User: How does a minibinder grip a surface where nonpolar side chains lie among hydroxyls, charges and exposed loop backbone? That is the problem at this site on a Methanothermobacter endonuclease.

The target, possibly one domain of the enzyme: MIKRPLNYSKNEEKYSIMLKTVVEHLRDQGYDLKVNNGKKKLRPRMLKGFLPDVHALNGSDEIVVEISTDNSDIRKWRRFAYTDGIRFWIVAPYPIADSVKTCVETFSIPAEVYACNGTMELKRVL

The 90-residue starting binder: NRELIEIFYRILNDPEGRALFFRILRLLLRNMGYEEEGIEELMRKYEPNPSPTRGEAKALFEEVKDILGFRDTRLIINHVRRKVREMKAQ

This is the structural model for those sequences.
Amino acid sequence: MIKRPLNYSKNEEKYSIMLKTVVEHLRDQGYDLKVNNGKKKLRPRMLKGFLPDVHALNGSDEIVVEISTDNSDIRKWRRFAYTDGIRFWIVAPYPIADSVKTCVETFSIPAEVYACNGTMELKRVL
Amino acid sequence: NRELIEIFYRILNDPEGRALFFRILRLLLRNMGYEEEGIEELMRKYEPNPSPTRGEAKALFEEVKDILGFRDTRLIINHVRRKVREMKAQ
């Protein structure tokens, strides 16, 4: 079984900034969050064989968040997107957000796509 | 599927459809983590031919299907077809 170390790389630093942005945004909107930040007690439960980056709950409104820094995992996205009763978010850096949007549209994945540049702002692009 | 190959053939022989298909295919392959050298090797094989035959269109279809599977290949072709129709309707 191959596991990634929890130490930061270039992509992990970008991921951490984006994760913080998403978490702060959703907390400000009143959601209760489970966050995949390396701490087992706080992490989301697995959905359809994959671990979401954030699982947000506010009454009956349930959001599953995937942070996409480099590569698109279409199989994972489909598993999350077609989970009954959730809204699926993909959050991507500005340089790749249009590519993620194109991918989501081409494959008809029911997702909201947000762009993030590390300034603590999210911009919905799909 | 003969209908899908015919749709694809027509896309590849329409300059706007052809350009859009290769642009979208590059974006999708990059997003899925394929290496740039491999992507461009695939593009170099097919993209320079502005008037592919049905046999050449089928060959490209089969290569993309081998990479992405039949369902995703169909989704790309149909997405491009819709986009081209939208562009030409206006």
């Amino acid at each position: 079984m191959i596991k990634r170390p929890l130490n930061y790389s270039k992509n992990e630093e970008k991921y951490s900034i984006m994760l913080k942005t998403v978490v702060e945004h959703l907390r400000d909107q009143g959601y209760d969050l489970k966050v995949n930040n390396g701490k087992k007690k706080l992490r989301p439960r697995m959905l359809k064989g994959f671990l979401p980056d954030v699982h947000a709950l506010n009454g009956s409104d349930e959001i599953v968040v995937e942070i996409s820094t480099d590569n698109s995992d279409i199989r994972k996205w489909r598993r999350f997107a077609y989970t009954d009763g959730i809204r699926f978010w993909i959050v991507a850096p500005y340089p790749i957000a249009d590519s993620v949007k194109t991918c989501v549209e081409t494959f008809s994945i029911p997702a909201e796509v947000y762009a993030c540049n590390g300034t603590m702002e999210l911009k919905r692009v799909l | 599927n003969r209908e899908l190959i015919e749709i694809f053939y027509r896309i590849l022989n329409d300059p706007e459809g052809r350009a859009l298909f290769f642009r979208i295919l590059r974006l999708l392959l990059r997003n899925m983590g394929y290496e740039e050298e491999g992507i461009e090797e695939l593009m170099r094989k097919y993209e320079p031919n502005p008037s592919p035959t049905r046999g050449e269109a089928k060959a490209l279809f089969e290569e993309v299907k081998d990479i992405l599977g039949f369902r995703d290949t169909r989704l790309i072709i149909n997405h491009v077809r819709r986009k081209v129709r939208e562009m030409k309707a206006q």

Advisor: The starting design uses two helices. Binder helix 2 lays L27, L28, N31 and M32 against target S72, I74 and the helical stretch from S99 to F107, while helix 5 meets target R78, E105, T106 and F107. All structures and binding changes here are predicted, not measured. Each step is compared with the parent, the best design so far.

User: Is the G33->L/H79->P variant worth pursuing for binding?

Advisor: No, it is predicted to bind far worse. In the parent, binder G33 grazes target N71, and binder H79 rests against target E105 and T106. The variant cannot be placed reliably, so its contacts are unknown. Proline may disrupt helix 5, or the loop may need glycine's flexibility.

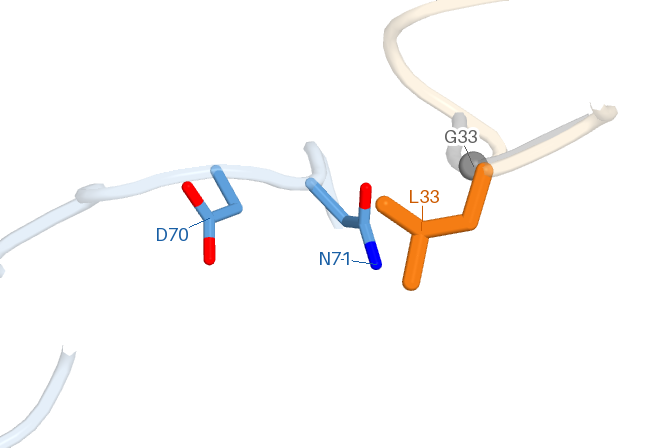
G33->L overlaid on the parent's pose near target D70 and N71, with the old side chain gray, the new one orange and target residues blue. Throughout, dashed lines are the polar contacts of just the one model drawn; only those that persist from model to model count as bonds in the text.

User: True or false: the L27->N variant binds less tightly than the parent.

Advisor: True, predicted binding is much weaker. Binder L27, in helix 2, lies against target S99 and T102, and with asparagine no dependable binding arrangement emerges. Despite their hydroxyls, those target residues seem to prefer a nonpolar neighbor against their carbon atoms.

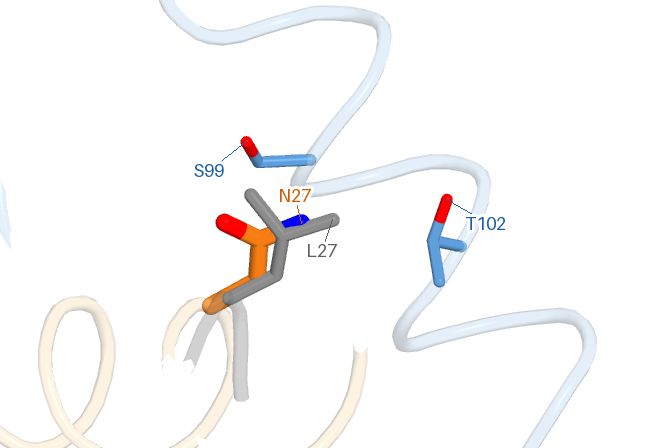
L27->N overlaid on the parent's pose, beside target S99 and T102.

User: How would N31->I change the interaction?

Advisor: It would greatly strengthen the modelled interaction. Binder residue 31 keeps its backbone hydrogen bonding with target S72, and trades a hydrogen bond to the backbone of target S99 for packing against target I96, S99 and V100. A likely benefit is that this largely nonpolar pocket no longer has to bury a polar amide. This variant becomes the parent.

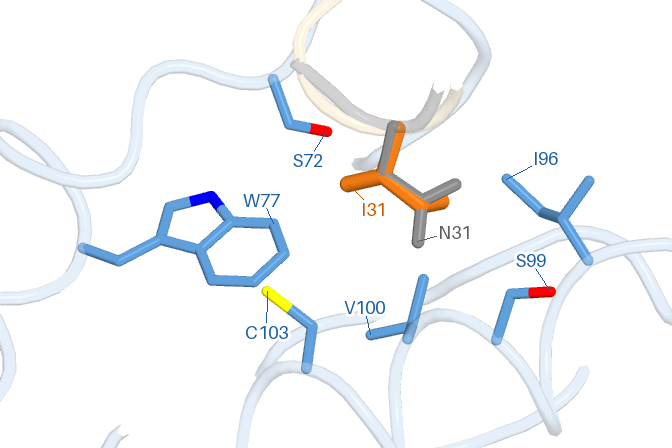
N31->I among target S72, I96, S99 and V100, with the old binder overlaid on the new pose.

User: Is L27->M/I31->H worth pursuing?

Advisor: No, computed binding is far worse. Binder M27 touches target S99 and T102 as leucine does. Binder H31 hydrogen-bonds to target S72 and still meets S99 and V100, but loses target I96. A polar ring may suit the pocket poorly, though methionine could share the blame.

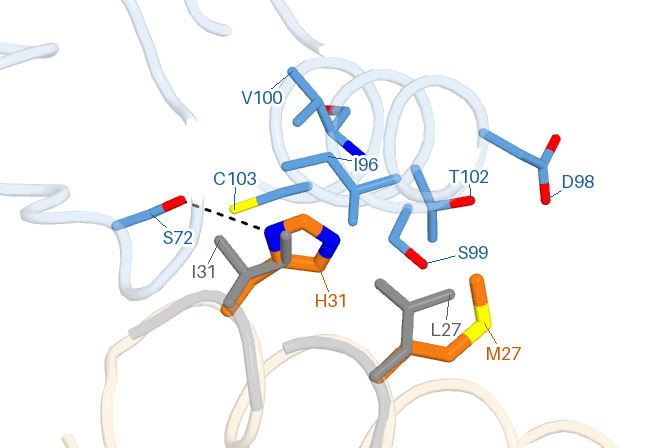
L27->M/I31->H with target S72, I96, S99, V100 and T102.

User: True or false: E41->R/D72->L binds less tightly than the parent.

Advisor: True, by a wide predicted margin. Binder position 41, in helix 3, has no lasting target contact with either side chain. Binder D72, in helix 5, forms a salt bridge with target R78 and leans on target F107, whereas leucine meets target I74 instead. The binder shifts, and its L28 leaves target C103 and F107, suggesting that the charge pair helps hold it in place.

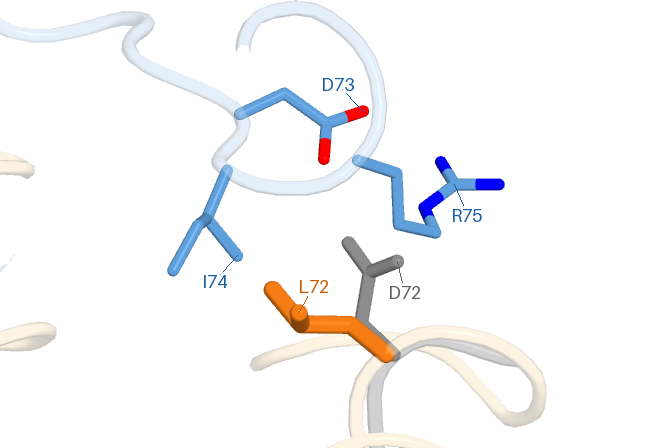
D72->L near target D73, I74 and R75, with the old binder overlaid on the new pose.

User: What would R71->E do to the interaction?

Advisor: Likely nothing, according to the prediction. Binder R71, in helix 5, sits near the like charge of target R78. Glutamate removes that apparent repulsion but finds no stable partner. Perhaps water already screens the charges. The parent keeps R71.

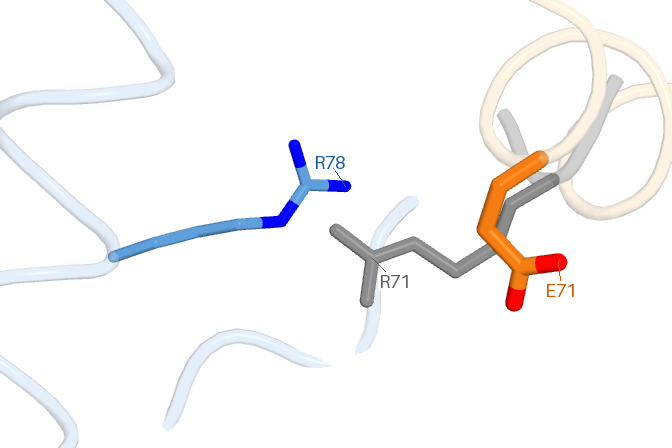
R71->E beside target R78.

User: Is L29->A/G33->P worth pursuing for binding?

Advisor: No, it is expected to bind much worse. Binder L29, in helix 2, contacts target I2, which alanine does not. Binder G33 skims target P5, D70 and N71, while proline only brushes target S72. The binder moves, and its I31 loses backbone hydrogen bonding to target S72. Lost packing, a stiffer loop or both could be responsible.

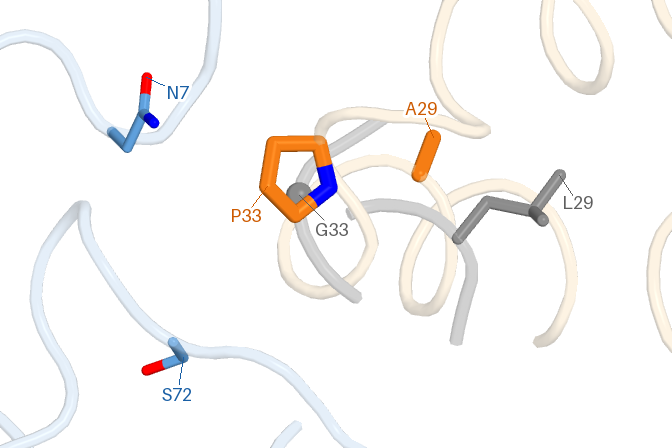
L29->A/G33->P near target N7 and S72, with the old binder overlaid on the new pose.

User: True or false: D72->S/H79->E binds less tightly than the parent.

Advisor: True, modelled binding falls sharply. Binder residue 72 gives up target R78 and F107 for a hydrogen bond to target R75. Binder residue 79 leaves target E105 and T106 to take over both the R78 salt bridge and the F107 contact. The pose shifts, pulling binder L28 off target C103 and F107, so a salt bridge from elsewhere seems a poor replacement.

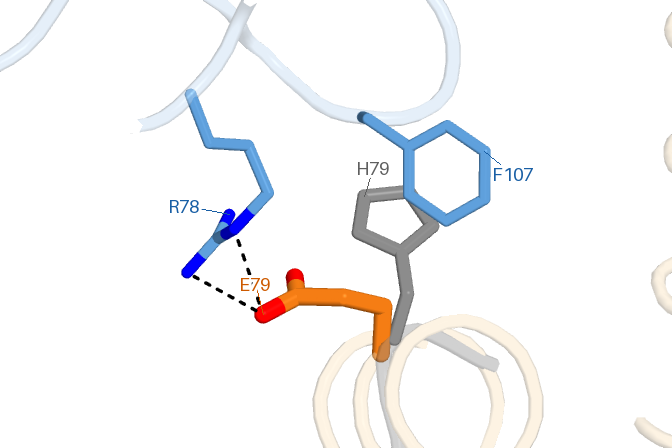
H79->E with target R78 and F107, the old binder overlaid on the new pose.

User: How would L27->I/R30->Q change the interaction?

Advisor: It is predicted to strengthen it. In helix 2, binder I27 still lies against target S99 and T102, and binder Q30 grazes target D70 as arginine does. Binder I31 even loses part of its hydrogen bonding to target S72. The contacts don't explain the gain, and neither substitution can be credited alone. Both join I31 in the new parent.

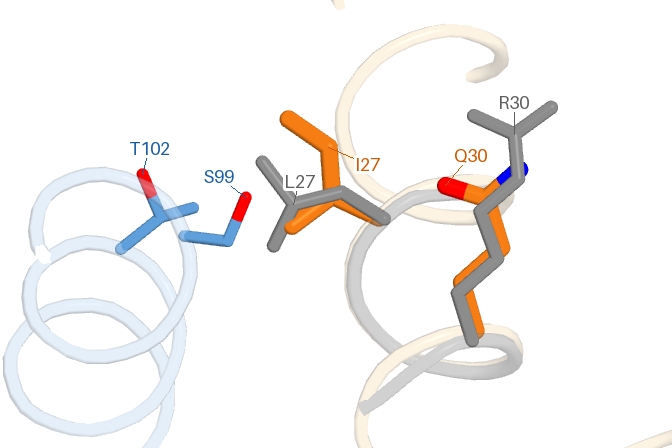
L27->I/R30->Q with target S99 and T102.

User: Is the I31->M/D72->N variant worth pursuing?

Advisor: No, its predicted binding is far weaker. Binder M31 reaches target W77, V100 and C103 but loses the backbone bond to target S72. Binder N72 lacks the bridge to target R78 and only skims target S72, D73 and I74. The whole binder shifts, and this step cannot separate the two effects.

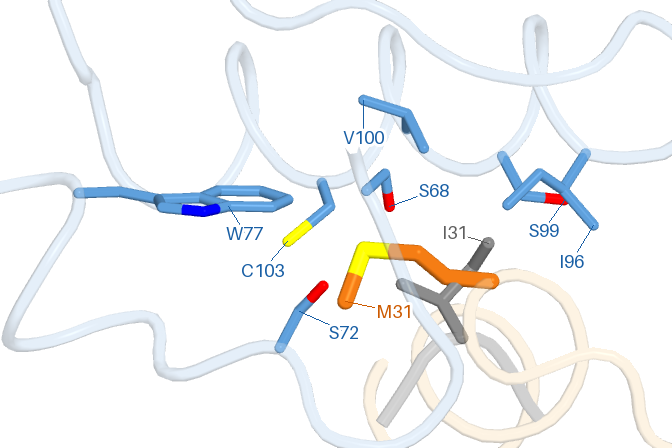
I31->M among target S72, W77, S99, V100 and C103.

User: True or false: I31->Y/Y34->V binds less tightly than the parent.

Advisor: True, much less tightly in the prediction. Binder Y31 presses against target S72, W77, V100 and C103 in an altered pose, without the backbone bond to S72. In the binder's loop, Y34 covers target I2, K3 and R4, while valine holds none of them. Tyrosine may be too bulky at 31, and the lost loop packing may also cost.

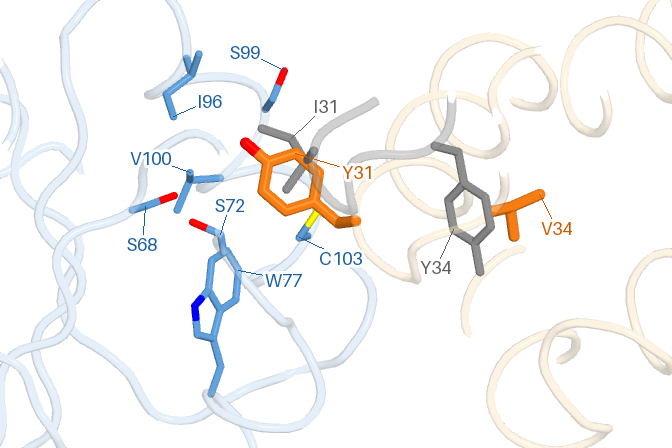
I31->Y/Y34->V with target S72, W77, V100 and C103.

User: How would D72->N alone change the interaction?

Advisor: It would greatly weaken computed binding. Binder N72 abandons target R78 and F107, hydrogen-bonding to target D73 and resting against target R75. Again the binder slides, and its L28 loses target C103 and F107. Asparagine is nearly aspartate's size, so the missing charge is the likely cause. This substitution could by itself account for the I31->M/D72->N result.

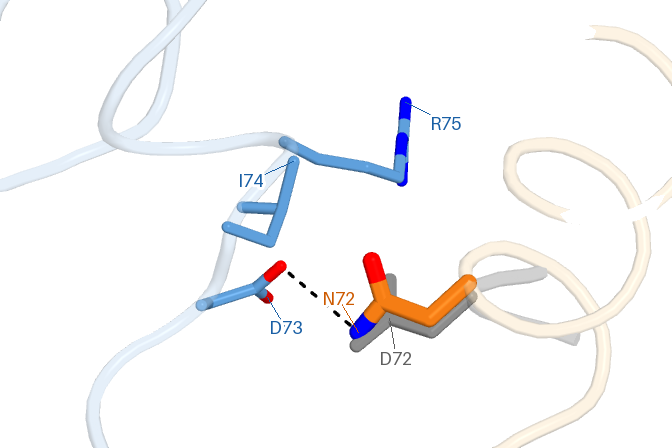
D72->N near target D73, I74 and R75, with the old binder overlaid on the new pose.

User: Is I31->A/L75->M worth pursuing?

Advisor: Not for binding, which is predicted to be about unchanged. Binder A31 keeps the backbone bond to target S72 but loses target I96 and S99. Binder M75, in helix 5, meets target F107 as leucine does, and binder L28 gains target T102 and T106. Either filling the pocket matters less than keeping polar groups out, or other changes compensate. The parent stays.

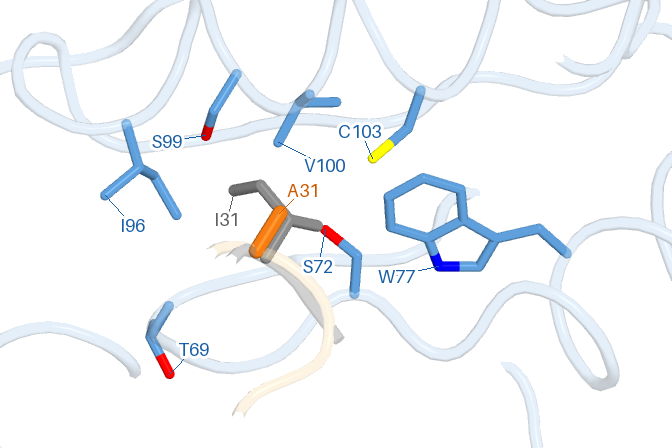
I31->A among target S72, I96, S99 and V100.

User: True or false: I27->H binds less tightly than the parent.

Advisor: True, and the predicted loss is large. Binder H27 stays against target S99 and T102 and adds a hydrogen bond to S99, while binder M32 loses target F107. As with asparagine here, stripping water from a polar side chain probably costs more than the site repays.

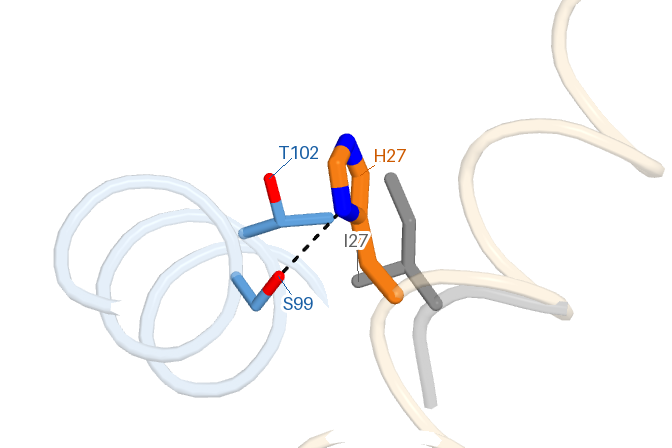
I27->H beside target S99 and T102.

User: How would N1->Q affect the interaction?

Advisor: It is expected to leave it much the same. Neither amide, at the binder's N-terminus, engages the target steadily. Binder M32 loses a backbone hydrogen bond to target R4, at no evident cost. The parent keeps N1.

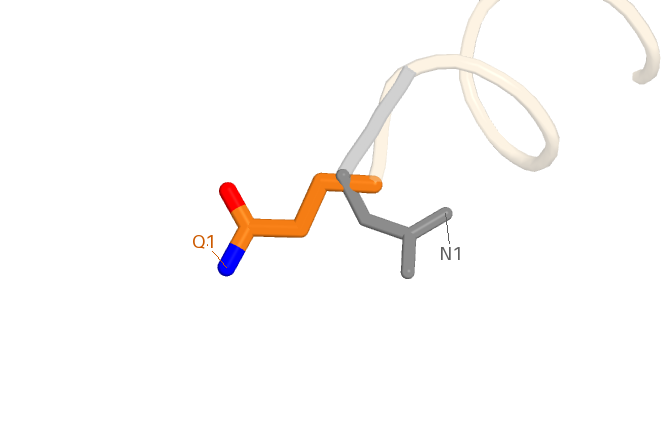
N1->Q, with no target residue near enough to draw.

User: Is Q30->N worth pursuing?

Advisor: Not for binding, where the prediction is roughly level. Binder Q30 only brushes target D70, and the shorter asparagine makes no lasting contact, so that touch appears dispensable. The parent keeps Q30.

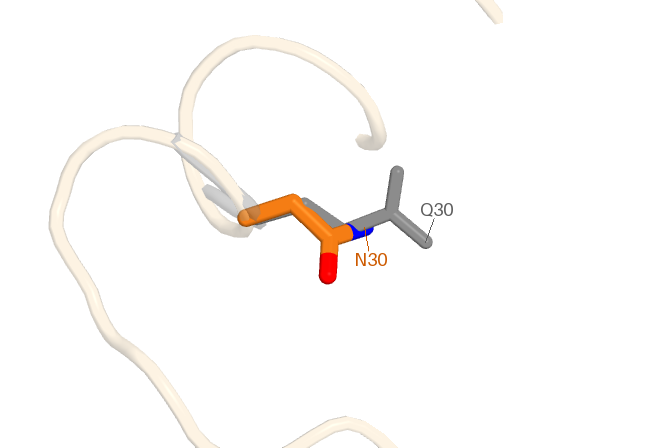
Q30->N, with no target residue within drawing range.

User: True or false: E35->R/D72->Y binds less tightly than the parent.

Advisor: True, modelled binding is weaker. Binder loop residue 35 goes from grazing target K3 to lying against target L6. Binder Y72 contacts target I74, R78 and F107 but cannot form the salt bridge. The ring may partly make up for the charge, though the effect of binder R35 is not isolated.

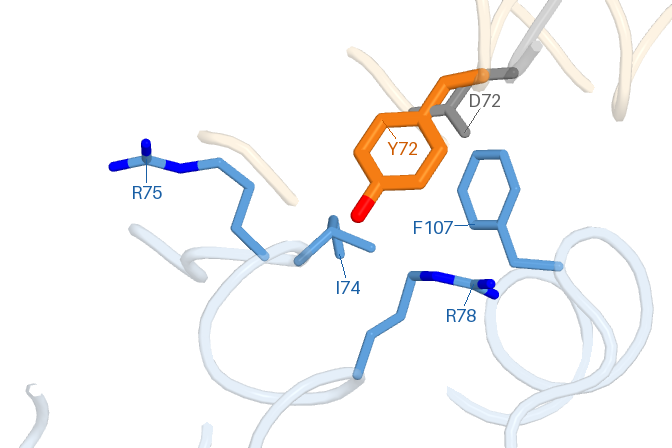
D72->Y with target I74, R75, R78 and F107.

User: How would F8->L/I76->F change the interaction?

Advisor: It would strengthen predicted binding. Binder position 8, in helix 1, has no steady target contact before or after. In helix 5, binder I76 touches target T106 and F107, and phenylalanine keeps only T106. Elsewhere, binder L28 gains target T106, binder L29 gains target M1, and binder G33 pairs backbones with target R4, while binder M32 and Y34 lose some contacts. Repacking may explain the gain, but neither substitution is tested alone. Both are carried forward.

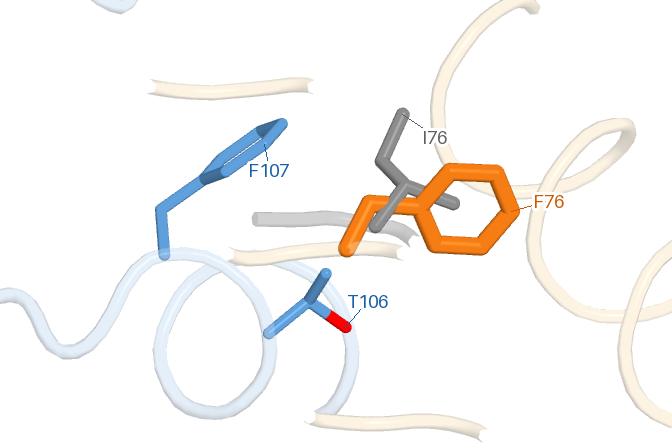
I76->F beside target T106 and F107.

User: Which design ranks best overall?

Advisor: The one carrying F8->L/L27->I/R30->Q/N31->I/I76->F. It is predicted to bind far better than the start, with a confidently modelled interface.

Its sequence: NRELIEILYRILNDPEGRALFFRILRILLQIMGYEEEGIEELMRKYEPNPSPTRGEAKALFEEVKDILGFRDTRLFINHVRRKVREMKAQ

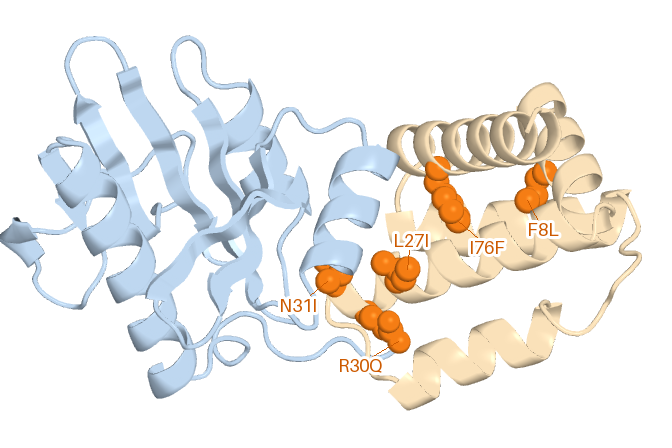
The whole final complex, with the target pale blue, the binder pale orange and side chains that differ from the start as orange spheres.

User: What does this target want from a binder?

Advisor: The predictions favor a nonpolar face on helix 2 and a precisely placed negative charge on helix 5. Binder position 27 does best with isoleucine or leucine against target S99 and T102. Binder 31 suits a compact nonpolar side chain, with its backbone bonded to target S72: isoleucine is best supported, and alanine is tolerated alongside L75->M. Binder 72 calls for aspartate, paired with target R78.

Around these, the best model keeps binder L28 against target C103, T106 and F107, binder L75 against F107, and binder Y34 along the target's N-terminus, though none is varied alone. Binder F76, against target T106, is favored together with L8.

The predictions disfavor polar side chains at binder 27 or 31, even ones that form hydrogen bonds, and neutral replacements for binder D72. Proline at binder 33 or 79 and large rings at 31 also look unfavorable, on the weaker evidence of paired substitutions.